# Mutating a minibinder against a putative gamma-glutamylcyclotransferase

The target is a putative gamma-glutamylcyclotransferase from Pseudomonadota, possibly a single domain of the protein.

Target sequence: MDHCFTYGSLMCEDIFTAVTGLVLRPEAAVLEGYARHPVIGTDYPGVRRRDGARVPGRLYRNVSPAGVAYLDRFEGDEYRRERLEVTLCDGHTVAAWVYVFDTAQGHRLDAGPWDFEHFLREGKARFLLRHPPAPL

Starting binder, 75 residues: SREVLERIRRGREFLRERPRPRIRSEEDLERQVEAYYMVRVMPLAISGEAEIDEEYARRRLREIFRTIMEYLQRQ

Co-folded model of the target and the binder:
Amino acid sequence: MDHCFTYGSLMCEDIFTAVTGLVLRPEAAVLEGYARHPVIGTDYPGVRRRDGARVPGRLYRNVSPAGVAYLDRFEGDEYRRERLEVTLCDGHTVAAWVYVFDTAQGHRLDAGPWDFEHFLREGKARFLLRHPPAPL
Amino acid sequence: SREVLERIRRGREFLRERPRPRIRSEEDLERQVEAYYMVRVMPLAISGEAEIDEEYARRRLREIFRTIMEYLQRQ
């Protein structure tokens, strides 16, 4: 069982359950040394390395192998799954899977920040119609 | 059980026929939730890979599909 750090649409528990089939309660966490940007033309973000930057997100603990496989299918080839350390609210670090945006596609990241609250209000429904959890 | 396997089969057919959700009523919403639950969640409970709180999982799925339904109604 592995941990997964989420920083975009999967921060929403309902989306996470729809993708993985798992009912897990996430906790706040931070990915240091990365920056989160909008993917141009979409409602979702990507992260890339940026010294001194940090990405707020949510950690899901103990994601089953089947859950990780569903996440891989949902994220597709725009992301690479990397094992990175994330920092919890108490300052401890844990290793977790993170879907880092493919560096070969870096031109698709906007320069500005991605805003989760804006996503919740304006983009979530559109995102779900364009990217439904894959049928089996 | 035979009933569960049949519900999974029906759910798979339902989702295959609807690659994008089509939710125009509360009845459509419940059908979508049932199909998705039986296809994506129930197999994990059967295999023992996860402990599943069915009522909680269905509530979370209902929330996501209601968001879709409301968006579609405003198009």

The site includes a helical stretch of the target from E13 to T20, the loop after it, another helix around K124 to L129, and the C-terminal tail. The binder faces it mainly with helices 2 and 3. All structures and binding outcomes here are computed, not measured. Each mutant is built on the current lead, the best design so far, and compared with it.

## 1. Y56R and L61K

In predicted binding, Y56R with L61K makes the binder inferior to the starting design. Both positions lie in helix 3, where Y56 hydrogen-bonds to target E13 and rests against V23, while L61 packs on target A18. The mutant has no reliable pose. Flexible, charged side chains are probably poor substitutes for this packing, though either mutation could be responsible.

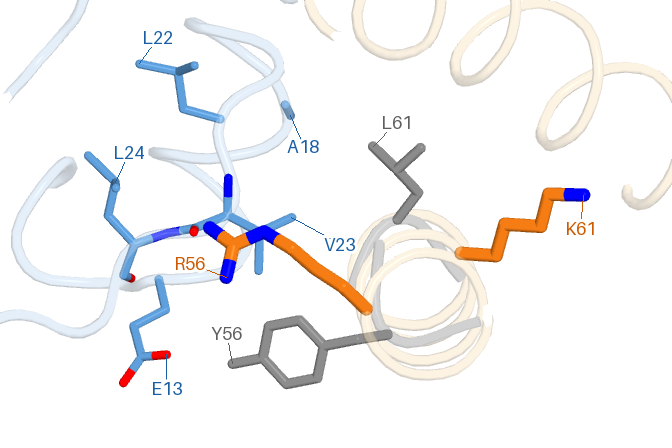
Y56R and L61K laid onto the earlier pose near target E13, A18 and V23, with old side chains gray, new ones orange and target residues blue. The close-ups each come from a single predicted structure, whose polar contacts are dashed; some don't hold up in repeat predictions, and the text doesn't count them.

## 2. R60L

Once R60L is in the sequence, affinity is expected to be higher. In helix 3, R60 forms a salt bridge with target E13. Leucine gives this up but packs against target E13, D14 and T17. Broader packing apparently outweighs the charge pair, as well as contacts lost elsewhere with target L129 and L136. This mutant becomes the current lead.

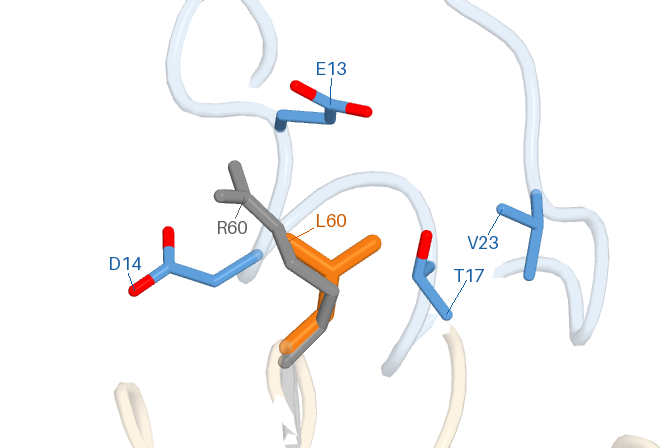
R60L beside target E13, D14 and T17.

## 3. V41T

The next model carries V41T, which appears to impair predicted binding. V41, in helix 2, packs on target G21, whereas threonine hydrogen-bonds to that glycine's backbone. A hydroxyl must shed water to make such a bond, so the exchange need not be a gain. V41 stays.

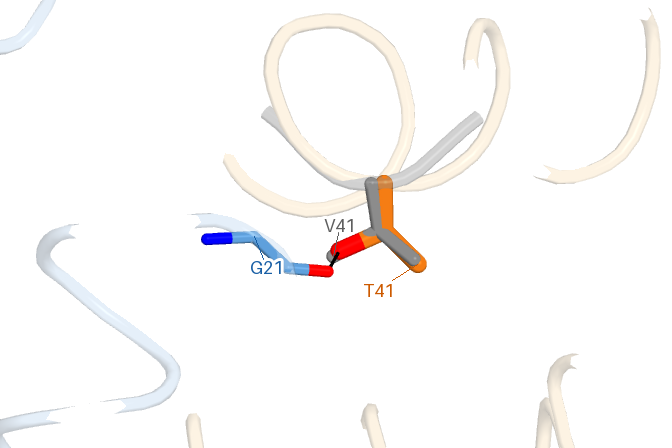
V41T beside target G21.

## 4. T67N

T67N lowers the binder's predicted affinity. T67 packs on target A125 from helix 3, and with asparagine the binder cannot be placed with confidence. Asparagine is more polar and lacks threonine's methyl group, which may suit this small nonpolar contact poorly. T67 is retained.

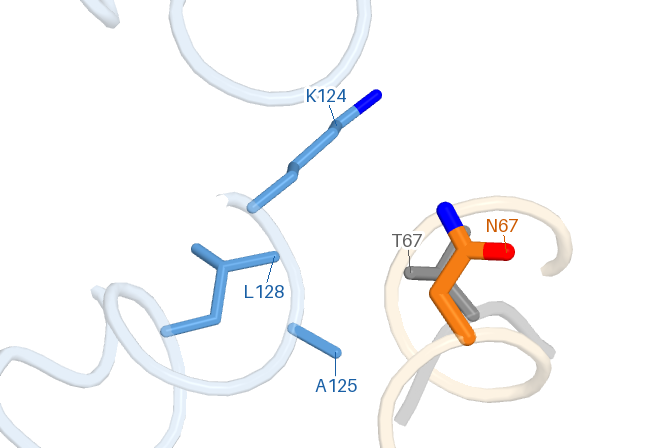
T67N near target K124, A125 and L128.

## 5. P19S and L60V

For P19S with L60V, the affinity prediction points down. The binder's loop residue P19 only grazes target P132, and serine makes no lasting contact. Valine at 60 keeps target D14 and T17 but loses E13. Its shorter reach is a plausible cause, although a change in the loop cannot be excluded. Neither mutation is kept.

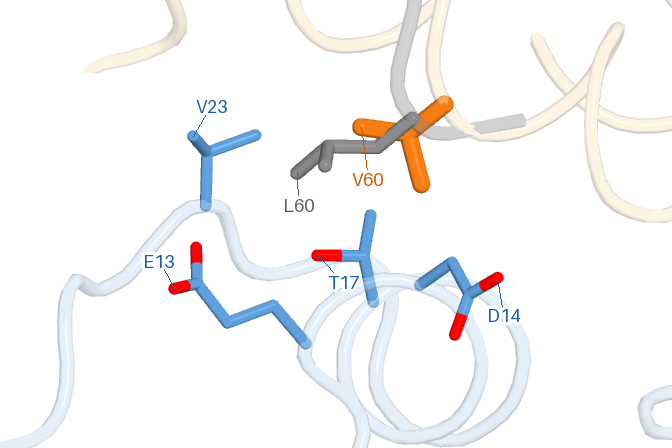
L60V beside target E13, D14 and T17.

## 6. R16I and I68V

R16I with I68V leaves the binder on par with the current lead in modelled binding. In helix 1, isoleucine at 16 packs on target L136, which arginine hardly reaches. In helix 3, valine at 68 preserves isoleucine's contacts with target L128 and L129, while binder Y71 loses target R126. The mutations may each be neutral or may offset one another, and the lead is unchanged.

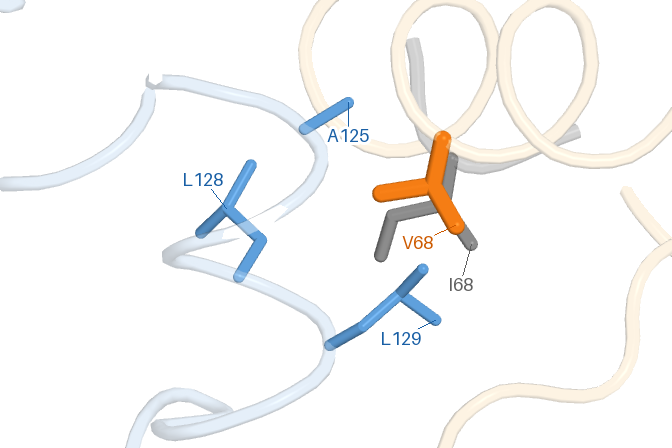
I68V beside target L128 and L129.

## 7. R12F and L72F

With R12F and L72F in place, affinity is predicted to be lower. Position 12, in helix 1, packs on target L136 as either arginine or phenylalanine. At 72, in helix 3, phenylalanine loses leucine's contact with target L129. The rings thus gain no new partners, but the loss cannot be assigned to one of them. Both are discarded.

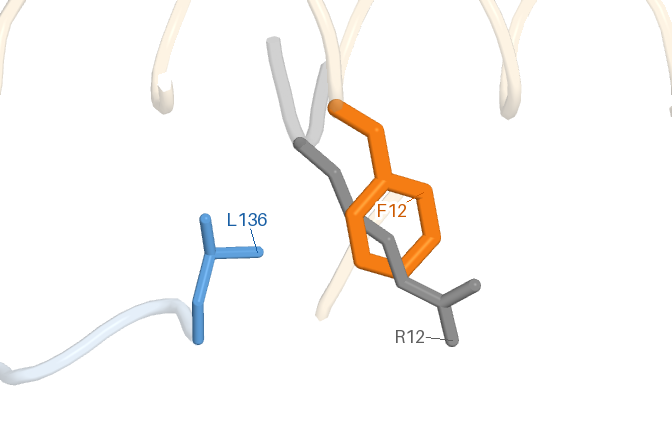
R12F beside target L136.

## 8. R16K and L60A

Modelled together, R16K and L60A appear to weaken binding, and no dependable pose emerges. R16 makes only glancing contact with target L136, and lysine preserves its charge. Alanine, however, removes most of the side chain that covers target E13, D14 and T17. That makes L60A the likelier cause, in line with the valine mutant, though neither is tested alone. The lead stands.

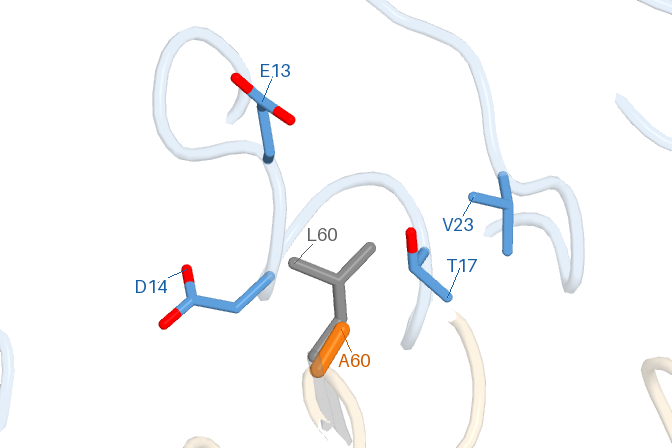
L60A near target E13, D14 and T17.

## 9. R22E and I64Y

R22E with I64Y raises predicted affinity by a large margin. The binder's loop position 22 has no persistent target contact before or after. In helix 3, tyrosine at 64 keeps isoleucine's packing on target D14, I15, A18 and L128, and a backbone hydrogen bond to D14 appears. Elsewhere, binder V39 and R40 gain packing on target L136, while Y36, Y71 and L72 lose some contacts.

The ring may better fill the space between the two target helices, but the charge reversal at 22 could also contribute indirectly. Both mutations enter the current lead.

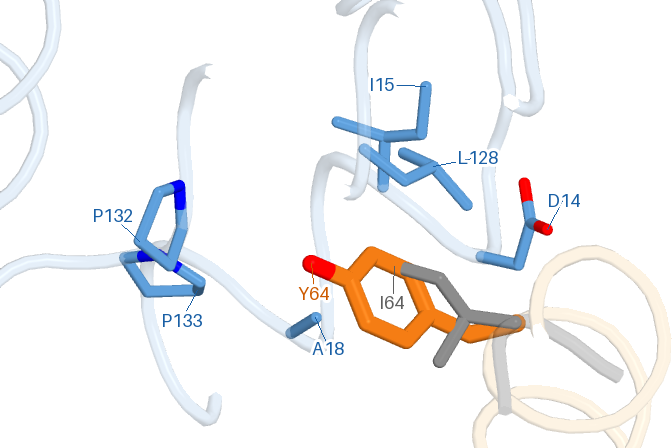
I64Y among target D14, I15, A18 and L128.

## 10. L44V and E63L

For L44V with E63L, the affinity prediction points up. Valine at 44, in helix 2, keeps target G21 but loses L22. In helix 3, E63 holds a negative charge close to target D14, and leucine packs there without it. Relief of this repulsion is a reasonable explanation, though the pair is not separated.

Binder I52 and I68 also gain contacts with target V23 and L129, respectively. The backbone hydrogen bond from binder Y64 disappears, suggesting that it is dispensable. Both mutations are carried forward.

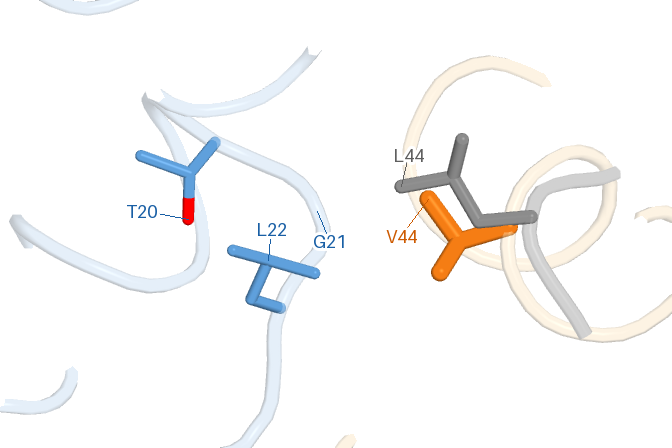
L44V beside target T20, G21 and L22.

## 11. V41T

On this background, V41T leaves predicted binding level with the current lead. Threonine now both packs on target G21 and hydrogen-bonds to its backbone. Helix 1 gains contacts with the target's tail, but binder R40 and V44 lose G21, and Y36 loses its hydrogen bond to target A18. The contrast with mutant 3 suggests that this substitution depends on its surroundings. Valine remains.

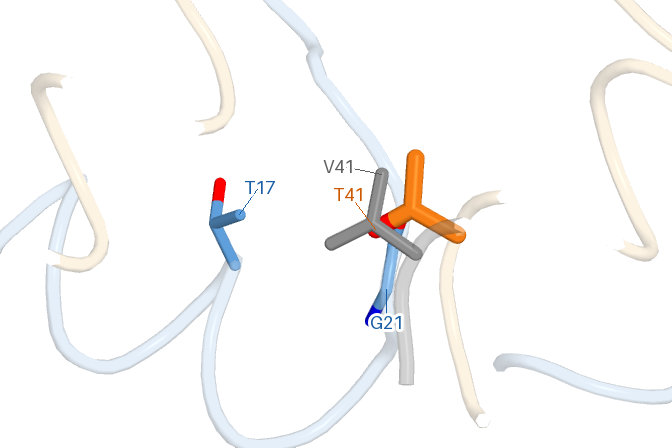
V41T near target T17 and G21.

## 12. V41T and L61A

Once V41T and L61A are combined, affinity is expected to fall. T41 only brushes target T17, G21 and V23, and alanine at 61 gives up leucine's packing on target A18. Binder R40 also loses target G21 and Y70. Because V41T alone is neutral on this lead, the comparison implicates L61A, at least alongside threonine. The pair is not adopted.

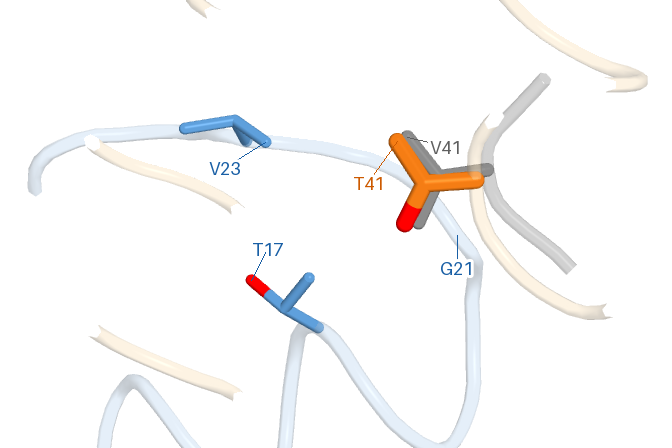
V41T near target T17, G21 and V23.

## 13. Y64W and T67D

The model with Y64W and T67D shows severely impaired binding. Tryptophan reaches target P133 and makes a backbone hydrogen bond to D14, but loses I15. Aspartate at 67 trades threonine's packing on target K124, A125 and L128 for a salt bridge with K124, and brings negative charge close to D14. Binder V41, L60 and L63 lose packing too. Repulsion and a poorer fit probably outweigh the new polar contacts, and the lead is retained.

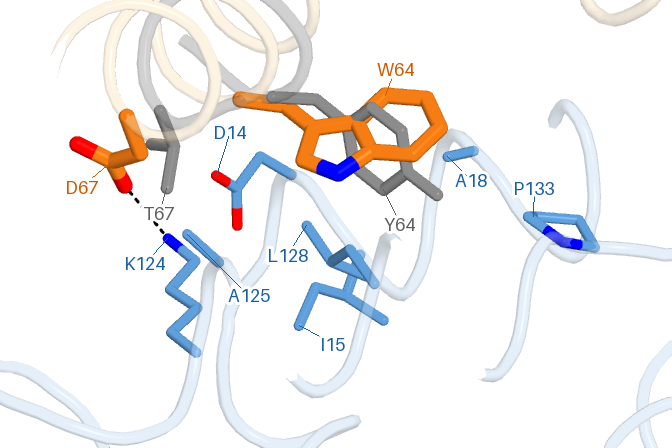
Y64W and T67D among target D14, I15, K124, L128 and P133.

## 14. I46L

I46L keeps predicted affinity about the same. Neither side chain at this helix 2 position makes a sustained target contact, so little change is expected from swapping these isomers. I46 stays.

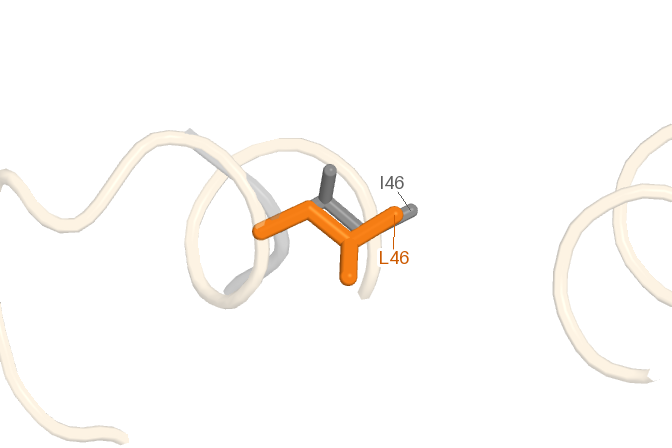
I46L, with no target residue close enough to be drawn.

## 15. L63F and L72A

For L63F with L72A, the affinity prediction is flat. Phenylalanine packs on target D14 as leucine does, consistent with position 63 accepting different uncharged side chains. Alanine at 72 loses only a faint contact with target L129. Helix 1 gains contacts with the target's tail, while binder V44 and T67 lose target G21 and K124, respectively. The lead is unchanged.

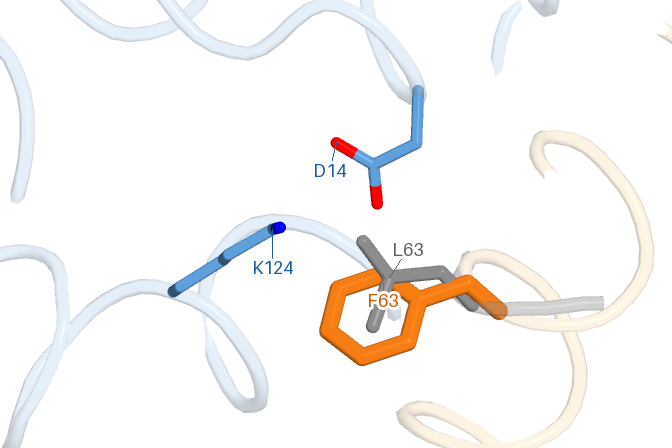
L63F near target D14 and K124.

## 16. R40W and T67D

In predicted binding, R40W with T67D makes the binder far inferior to the current lead. From helix 2, R40 hydrogen-bonds to the backbone of target V19 and A134. Tryptophan packs more widely and bonds to target A18 instead. D67 again pairs with target K124 while sitting near D14, and binder L60, L61 and L63 lose packing.

T67D is common to both large losses, making it the main suspect, although R40W may add its own cost. Neither is kept.

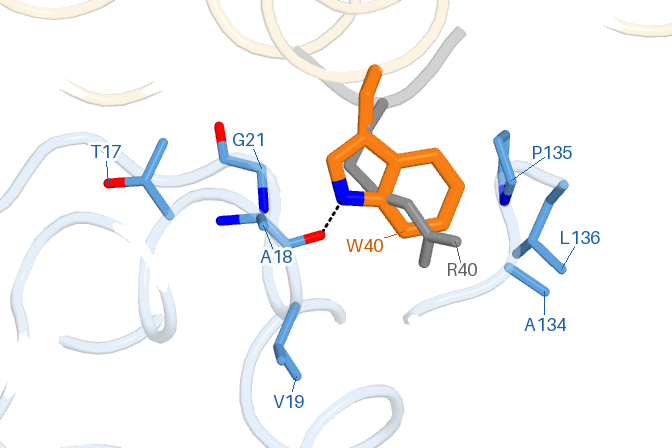
R40W among target A18, V19, G21, A134 and L136.

## The resulting design

The best design is mutant 10, which carries R22E, L44V, R60L, E63L and I64Y. It is predicted to bind far better than the starting design, with a confidently modelled interface.

Final sequence: SREVLERIRRGREFLRERPRPEIRSEEDLERQVEAYYMVRVMPVAISGEAEIDEEYARRLLRLYFRTIMEYLQRQ

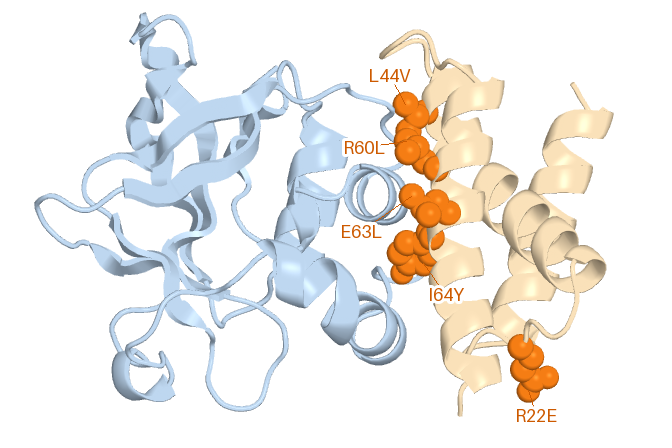
The final complex, with the target pale blue, the binder pale orange and side chains that differ from the start shown as orange spheres.

## What this target wants from a binder

The predictions favor uncharged packing along binder helix 3. Leucine suits position 60 against target E13, D14 and T17, and position 61 against A18. Position 63 takes leucine or phenylalanine beside target D14. The best design has tyrosine at 64, spanning the two target helices, followed by T67, I68 and Y71 along target K124 to L129. Binder Y56 anchors the other end at target E13 and V23.

In helix 2, the favored design keeps Y36 and R40 for hydrogen bonds to the target backbone, with valines at 39, 41 and 44 against target L136 and G21. Binder positions 46 and 72 appear to contribute little.

The predictions argue against negative charge near target D14, asparagine or aspartate at binder position 67, shorter side chains at 60 or 61, and the pairing of positive charges at 56 and 61. The tryptophan mutants at 40 and 64 fare poorly, but both also carry T67D. Throughout, the models give little reason to trade established packing for a new salt bridge or hydrogen bond.